A nanobody against a Sphingopyxis ASCH domain-containing protein

A histidine stands out in this site, a polar ring on a strand with isoleucine, valine and leucine side chains nearby. It belongs to the target, an ASCH domain-containing protein from an unclassified Sphingopyxis.

Target sequence: MLSFHGLIWVTRGEEKPLAGKWRAKGKKYRTGAYTLAILRGEHPDEPEMAVFDHLTIERIADGAEITLALTAEQIAAAQGPARPEIEHLVYRLRHHGAEVYSGLFSVHPRSSQVEAPRKLGDG

Starting nanobody: QVQLQESGGGLVQAGGSLRLSCAASGSTGSFLPMGWYRQAPGKQREFVAISHRGQPYYAGSVKGRFTISRDNAKNTVYLQMNSLEPEDTAVYYCNVFSRGRDYWGQGTQVTVSA

Backbone model:
């Protein structure tokens, strides 16, 4: 069973300069590789629709803040060729390949603009 | 599979209130996102509110006026709509994301008269 920890909200066809922001507390999170995978669902056999490895890491005294920016092309790649107007996908944020956070990756048209709260997850 | 049954729409004067309900049957759970979208004539379906893992998210146009809530024992999501405006007139659709698929209700009409 996939555990959901947050929401990435993007607008179809538009870049999202701050698609997600997470805070990981602990010295181990200050180093290492972060990736974010987009999956169609929560089942273990679901293929990864996209994997992003260009996350920005800002080291802080007791951990790191991790952010993700996405281009319109990267959002489209996560949806694949069908690209429905409204789609919920699953994301998994990993550190050294181990999941730190997971949640929804929601794609909506411009007419569905939202003031979604920004949530920082603790790892 | 998931089946959705919406209720609570109707005609109301501006400034009034309505409460929409959406009962889900099938494989749903408290962690699954449930929400509301709306479509006015001649417009695209737009986001209203979503409840995910106990956290609500709202469209800017309804923030402060609408409240989404869930009753996990009944697998039901609610939308309390206060201070209604004529611009809120639309068909309101319930949405559930489950097992990698979005499910949609048939919609309930909300009409707000000046």
């Amino acid at each position: 069973m996939l555990s959901f920890h947050g929401l990435i909200w993007v607008t179809r066809g538009e870049e999202k300069p701050l698609a997600g922001k997470w805070r990981a507390k602990g010295k181990k999170y200050r180093t290492g590789a972060y990736t974010l995978a987009i999956l169609r669902g929560e089942h273990p056999d679901e293929p990864e629709m996209a994997v992003f490895d260009h996350l920005t890491i800002e080291r802080i005294a007791d951990g790191a803040e991790i952010t993700l920016a996405l281009t319109a092309e990267q959002i489209a790649a996560a949806q694949g060729p069908a690209r429905p107007e409204i789609e919920h996908l699953v994301y998994r944020l990993r550190h050294h390949g181990a999941e730190v956070y997971s949640g929804l990756f929601s794609v909506h048209p411009r007419s569905s603009q939202v003031e979604a709260p920004r949530k920082l997850g603790d790892g | 599979q998931v089946q959705l049954q919406e209720s609570g729409g109707g005609l109301v004067q501006a400034g009034g209130s309505l409460r929409l309900s959406c009962a889900a049957s099938g494989s749903t759970g408290s962690f699954l996102p449930m929400g509301w979208y709306r479509q006015a004539p001649g417009k695209q379906r737009e986001f209203v509110a979503i409840s995910h893992r106990g956290q609500p998210y709202y469209a800017g146009s309804v923030k402060g006026r609408f409240t989404i809530s869930r009753d996990n024992a009944k697998n039901t999501v609610y939308l309390q709509m206060n201070s209604l405006e004529p611009e809120d007139t639309a068909v309101y659709y319930c949405n559930v994301f489950s097992r990698g698929r979005d499910y949609w209700g048939q919609g309930t009409q909300v009409t707000v008269s000046a």

Every structure here is computed, and every verdict on binding comes from a predicted score for the interface, not a measurement. Numbering is sequential along each chain, without an antibody scheme.

The histidine is target H88, which the binder's CDR3 meets with F97 and D102. The binder's P33 and H52 rest on target L104, while its framework residues Y37, R45 and W104 surround target I86. Each step mutates the baseline, the best design so far.

1. F31->L in CDR1, with Y57->F and A59->P in CDR2, underperforms the starting design in silico. Of the original residues, only Y57 makes substantial contact, against target L7, A116 and P117. The variant cannot be placed reliably, so the cause is unclear, and the baseline stands.

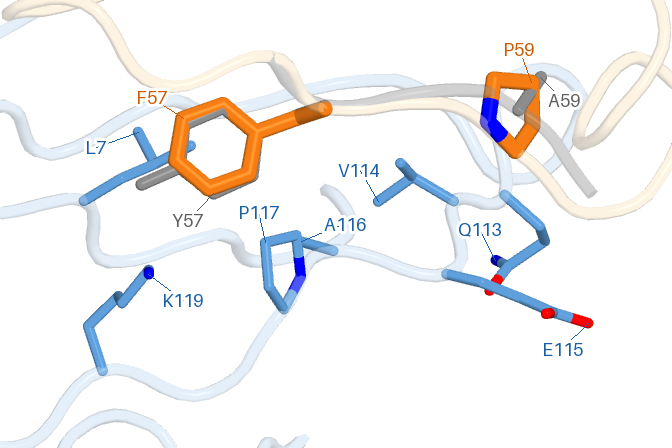
Y57->F and A59->P overlaid on the earlier pose near target L7, V114 and P117, with old side chains gray, new ones orange and target residues blue. Dashes in these pictures mark polar contacts in a single prediction; the description keeps to bonds found in a majority of the models.

2. L32->F in CDR1 plus Y58->I in CDR2 is superior by the score and becomes the baseline. Position 32 still has no stable contact, and position 58 keeps its main-chain hydrogen bond with target E115. The benefit may be indirect: binder H52 gains contacts with target L7 and L104, and R99 a backbone hydrogen bond to target E42.

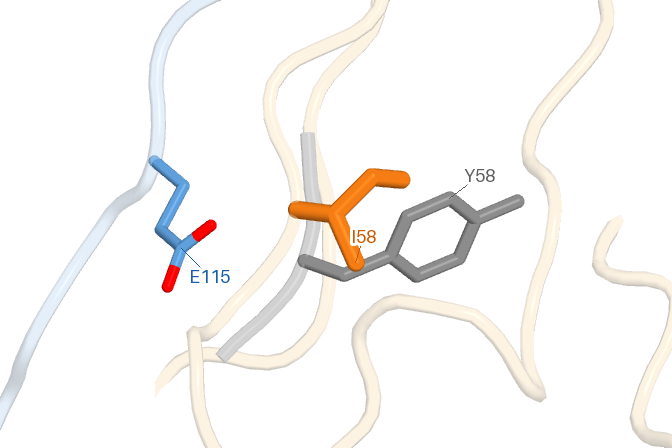
Y58->I beside target E115.

3. D102->G in CDR3 underperforms by a wide margin in silico and is dropped. The aspartate lies against target H88 and hydrogen-bonds to it. Glycine has no side chain for either job and may loosen the loop, which could explain why no convincing complex emerges.

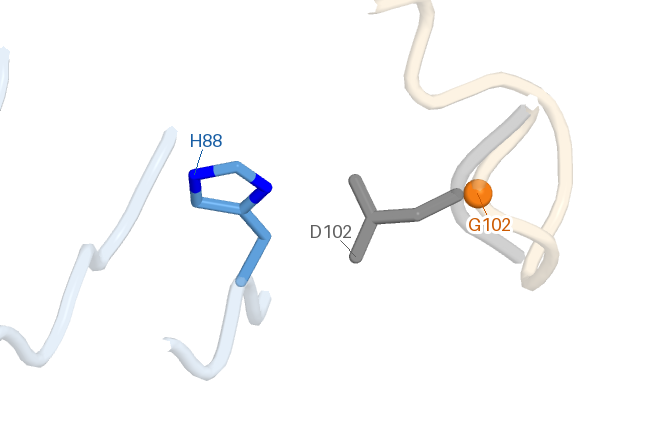
D102->G overlaid on the earlier pose at target H88.

4. Combining P33->V in CDR1 with F97->E and G100->Y in CDR3 is inferior by the score, so the baseline holds. F97 spans target H88, L89, V90 and L104, whereas glutamate retains only H88. The pose shifts, with V33 touching target H88 and L104, and Y100 reaching target R40 and E46. Replacing an aromatic ring with a charge on a largely nonpolar patch is a plausible cost, though not an isolated one.

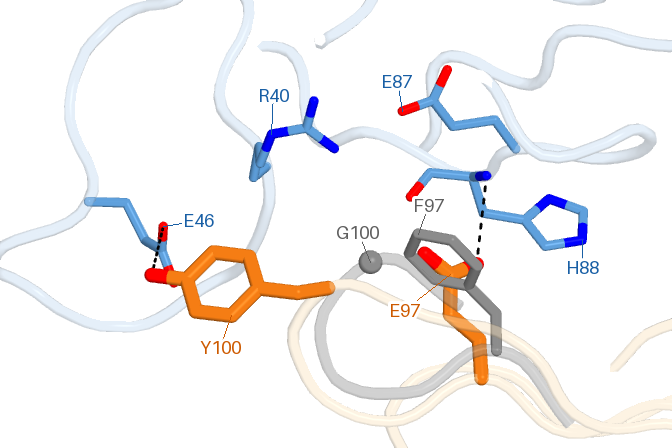
F97->E and G100->Y near target R40, E46 and H88, with the old binder overlaid on the new pose.

5. H52->F in CDR2 outperforms the baseline in silico and is kept. Phenylalanine stays on target G6, G103 and L104, giving up histidine's contact with target L7 and its hydrogen bond to the L104 backbone. Glycines leave the main chain exposed, and a nonpolar ring probably suits that flat surface better.

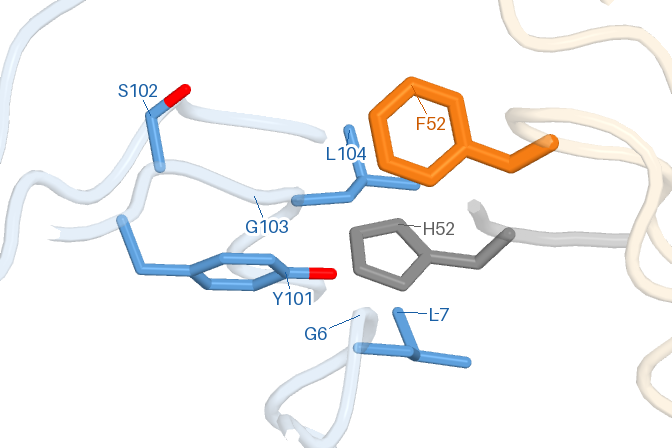
H52->F among target G6, L7, G103 and L104.

6. With F31->W in CDR1 and I50->V in CDR2, the design is far inferior by the score, and neither is kept. By now F31 sits against target E42, V90, G103 and L104, while I50 only grazes the target. Tryptophan may be too bulky there, but the variant's placement is too uncertain to tell.

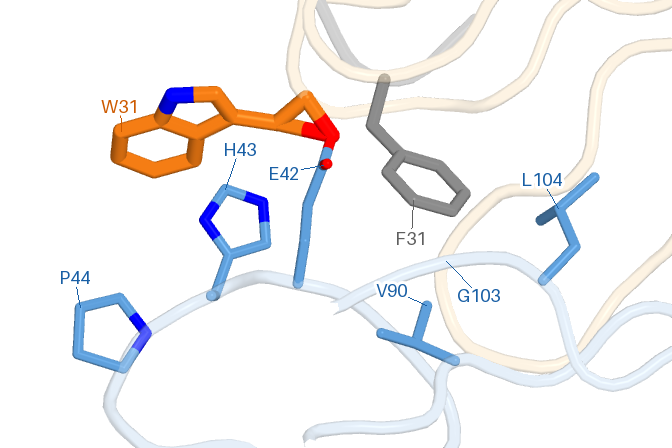
F31->W near target E42, V90, G103 and L104.

7. D102->M on its own heavily underperforms in silico, leaving the baseline unchanged. No dependable pose is found. Methionine cannot reproduce the carboxylate's hydrogen bond to target H88, which may matter in this background.

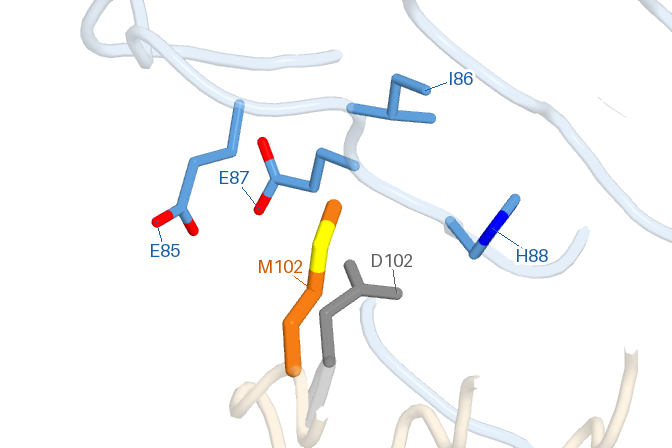
D102->M beside target I86, E87 and H88.

8. R53->G in CDR2 is inferior by the score and is set aside. Arginine hydrogen-bonds to both the side chain and backbone of target S102, while glycine makes no lasting contact. Binder F31 and F52 pick up target F4, apparently too little compensation.

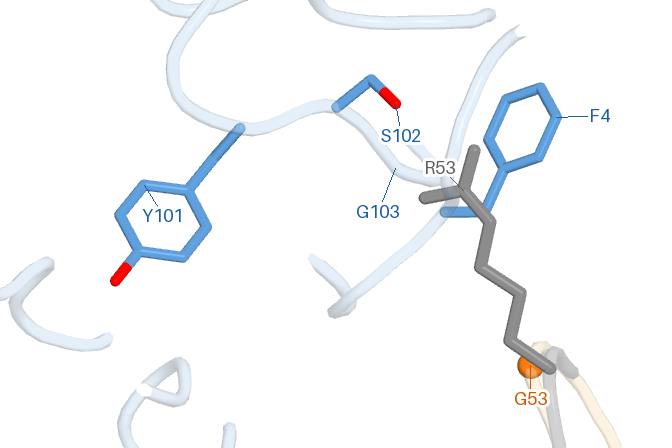
R53->G near target F4 and S102.

9. G29->R in CDR1, with Q55->Y and Y57->D in CDR2, underperforms badly in silico and is discarded. G29 and Q55 make little or no contact, but Y57 lies on target L7 and P117, poor partners for a carboxylate. That makes the aspartate a suspect, though there is no trustworthy pose to check.

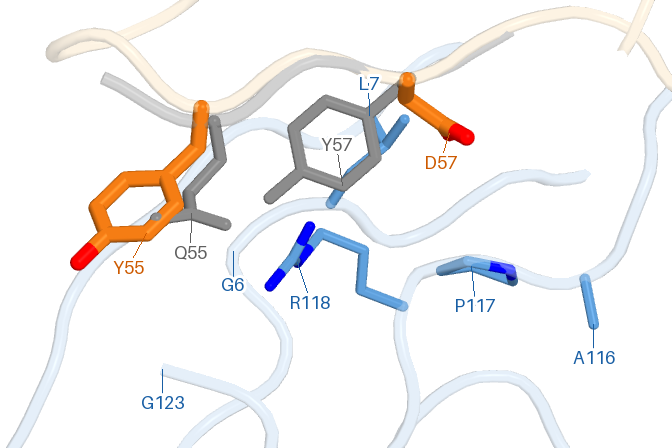
Y57->D and Q55->Y overlaid on the earlier pose near target L7, P117 and R118.

10. F31->L, R53->Y and I58->Q together are much inferior by the score, and the baseline stays. Leucine trades the broad packing of F31 for a backbone hydrogen bond to target E42, Y53 lies on target H5 instead of bonding to S102, and Q58 has no stable partner. Binder R45 and W104 also leave target I86, so the losses are widespread.

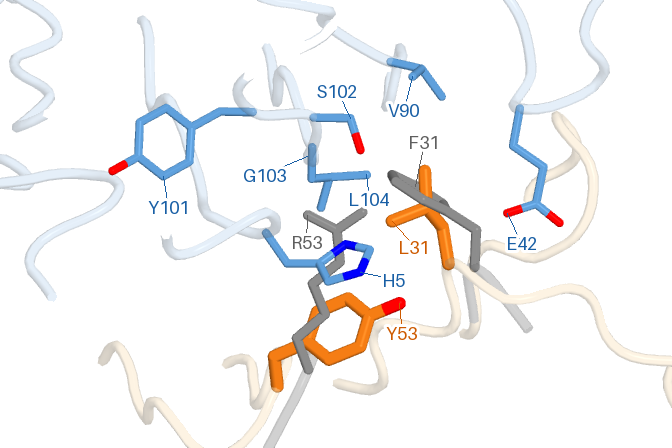
F31->L and R53->Y with target H5, E42, S102 and L104.

11. G29->N in CDR1 and G100->R in CDR3 sharply underperform in silico and are not retained. Both glycines merely brush the target's R40 to E42 loop, and the variant has no well-defined pose. The contacts do not explain this, although lost backbone freedom or repulsion from target R40 could contribute.

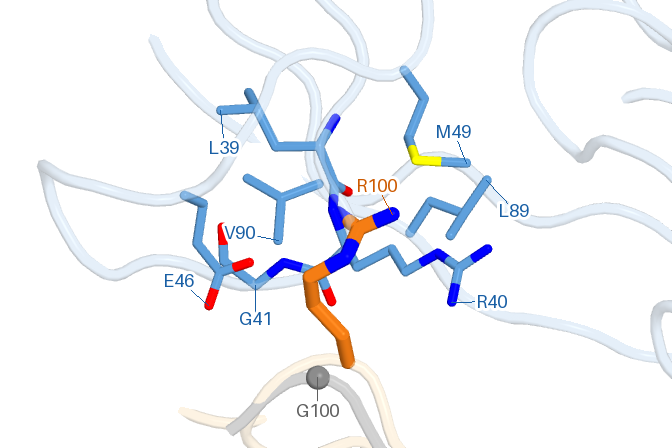
G100->R overlaid on the earlier pose near target R40, G41 and E46.

12. P56->L and Y57->F in CDR2, together with D102->M, outperform the baseline in silico, and all three carry forward. M102 lies along target I86, E87 and H88, exchanging a hydrogen bond for wider packing. F57 keeps target L7 but loses P117, and L56 just reaches target K119. Since methionine alone does so poorly in step 7, it seems to depend on one or both CDR2 mutations, perhaps because removing proline lets that segment adjust.

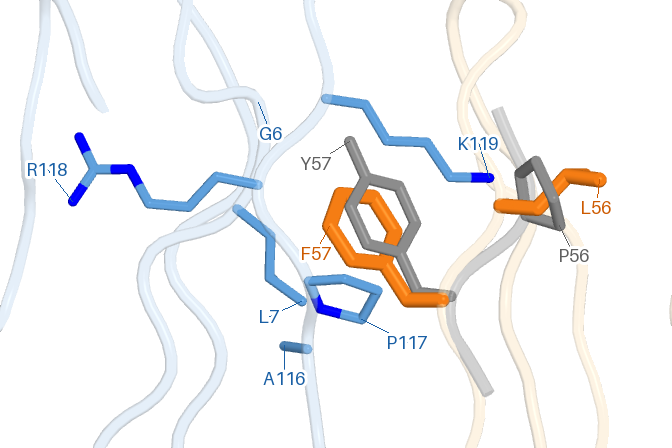
Y57->F and P56->L near target L7, P117 and K119.

13. Pairing R53->G with M102->S is inferior by the score, so both are dropped. Glycine again forfeits the hydrogen bonds to target S102, and the short serine loses methionine's hold on target I86, E87 and H88. Step 8 suggests the glycine could suffice, leaving serine's share uncertain.

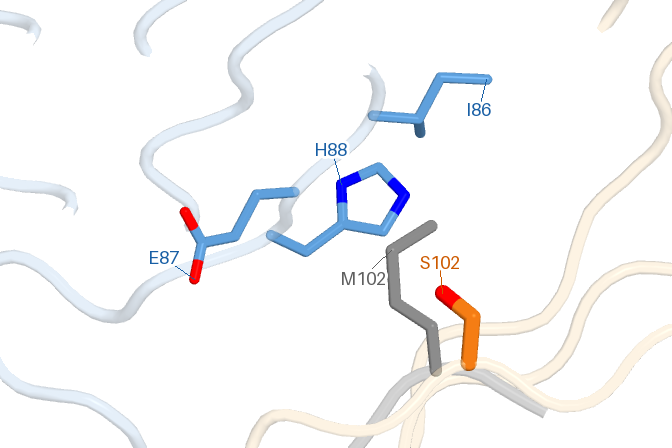
M102->S beside target I86, E87 and H88.

14. P33->A in CDR1 is superior by the score and gives the new baseline. Alanine only skims target L104, on which proline rests, but neighbouring F32 now engages target E42 and L104 as F31 withdraws from target E42, V90 and G103. Binder K63 also gains target L120. The benefit probably comes from rearrangement once proline's constraint is lifted.

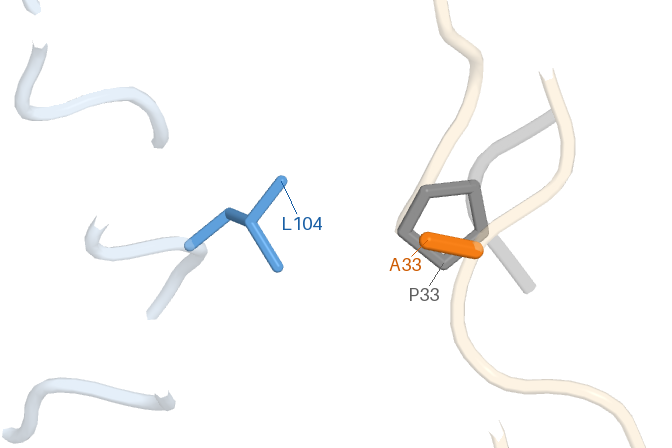
P33->A beside target L104.

15. R53->W, I58->T and M102->Q jointly underperform in silico and are not adopted. Tryptophan covers target H5, S102 and G103 but loses the S102 hydrogen bond. Position 58 moves its backbone pairing from target R118 to E115 and leaves target L120. Q102 bonds to the backbone of target I86 while packing only against H88. Any of these trades could be responsible.

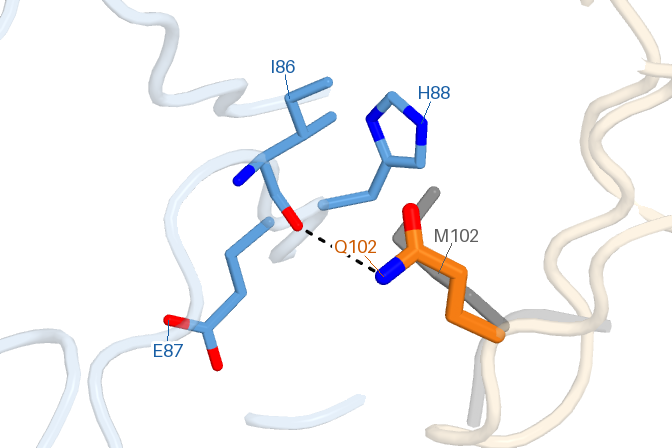
M102->Q next to target I86, E87 and H88.

16. F57->Y and I58->Q in CDR2, with R99->K in CDR3, come out about level by the score, and the baseline remains. Q58 and K99 preserve backbone hydrogen bonds to target R118 and E42 respectively, which may be why new side chains are tolerated. Y57 adds hydrogen bonds to the main chain of target G6 and L7, with no evident net gain.

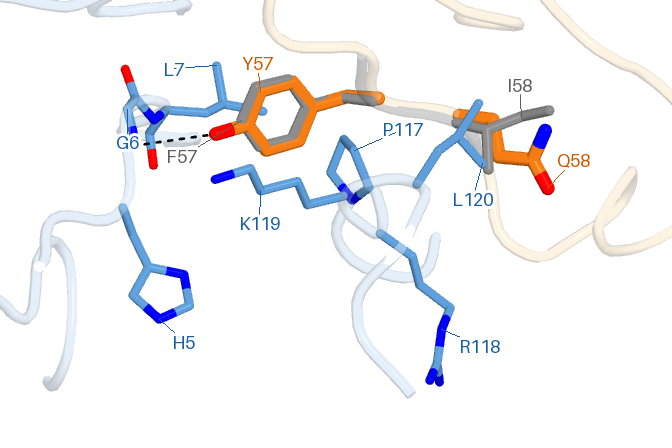
F57->Y and I58->Q with target G6, L7, R118 and L120.

17. F52->D in CDR2 plus R99->S in CDR3 is far inferior by the score and is discarded. No credible pose results. R99 bonds through its backbone, which serine could also do, so the likelier cause is putting a charge where F52 covers target G6, L7, G103 and L104.

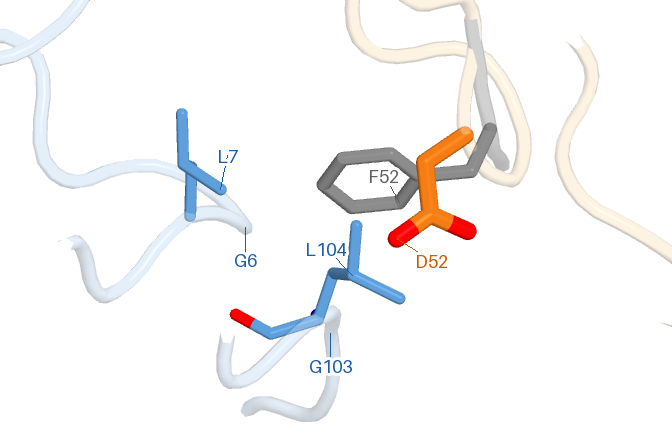
F52->D overlaid on the earlier pose at target G6, L7, G103 and L104.

18. Q55->R and L56->I in CDR2 underperform severely in silico, and neither is kept. Position 55 moves from target K119 to H5, possibly because arginine and lysine repel. I56 still touches target L120 but loses the main-chain hydrogen bond to it, perhaps through branching close to the backbone. Their effects cannot be separated.

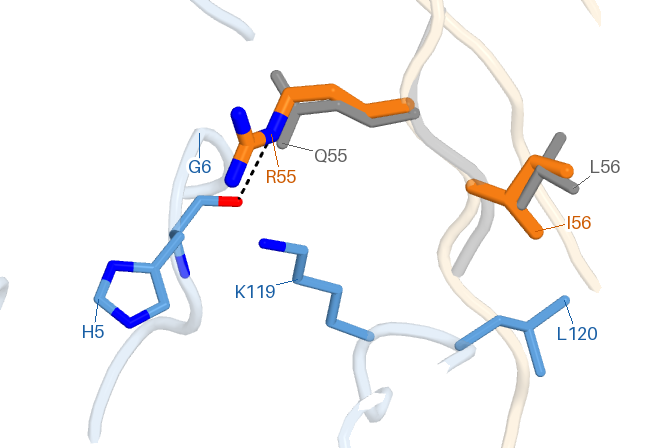
Q55->R and L56->I near target H5, K119 and L120.

The best design is that of step 14, far superior to the start by the score and with a confidently predicted interface. It carries L32->F, P33->A, H52->F, P56->L, Y57->F, Y58->I and D102->M.

Final sequence: QVQLQESGGGLVQAGGSLRLSCAASGSTGSFFAMGWYRQAPGKQREFVAISFRGQLFIAGSVKGRFTISRDNAKNTVYLQMNSLEPEDTAVYYCNVFSRGRMYWGQGTQVTVSA

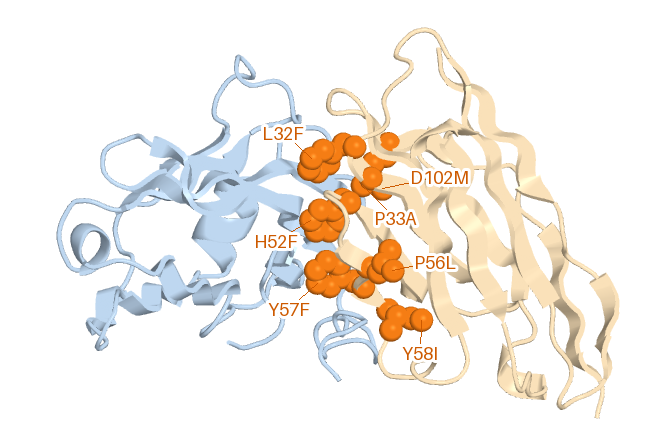
The whole final complex, with the target pale blue, the binder pale orange and side chains that differ from the start as orange spheres.

The predictions favor a binder that covers the target's strands with nonpolar, often aromatic side chains. Binder F32, F52 and F97 converge on target L104, with a small alanine at 33 preferred to proline. Binder I50, F97 and M102 surround target H88 while N95 hydrogen-bonds to it, and framework Y37, R45 and W104 enclose target I86. Position 102 depends on context: methionine is favored only alongside the mutations at 56 and 57.

In CDR2, the predictions favor arginine at 53 to bond with target S102, an aromatic ring at 57 against target L7, and backbone pairing from 56 and 58 to target L120 and R118. They disfavor glycine at 53 or 102. Less certainly, because the evidence comes from combined mutations, they also argue against acidic residues at 52, 57 or 97, replacing the glycines at 29 and 100, and arginine at 55 paired with isoleucine at 56.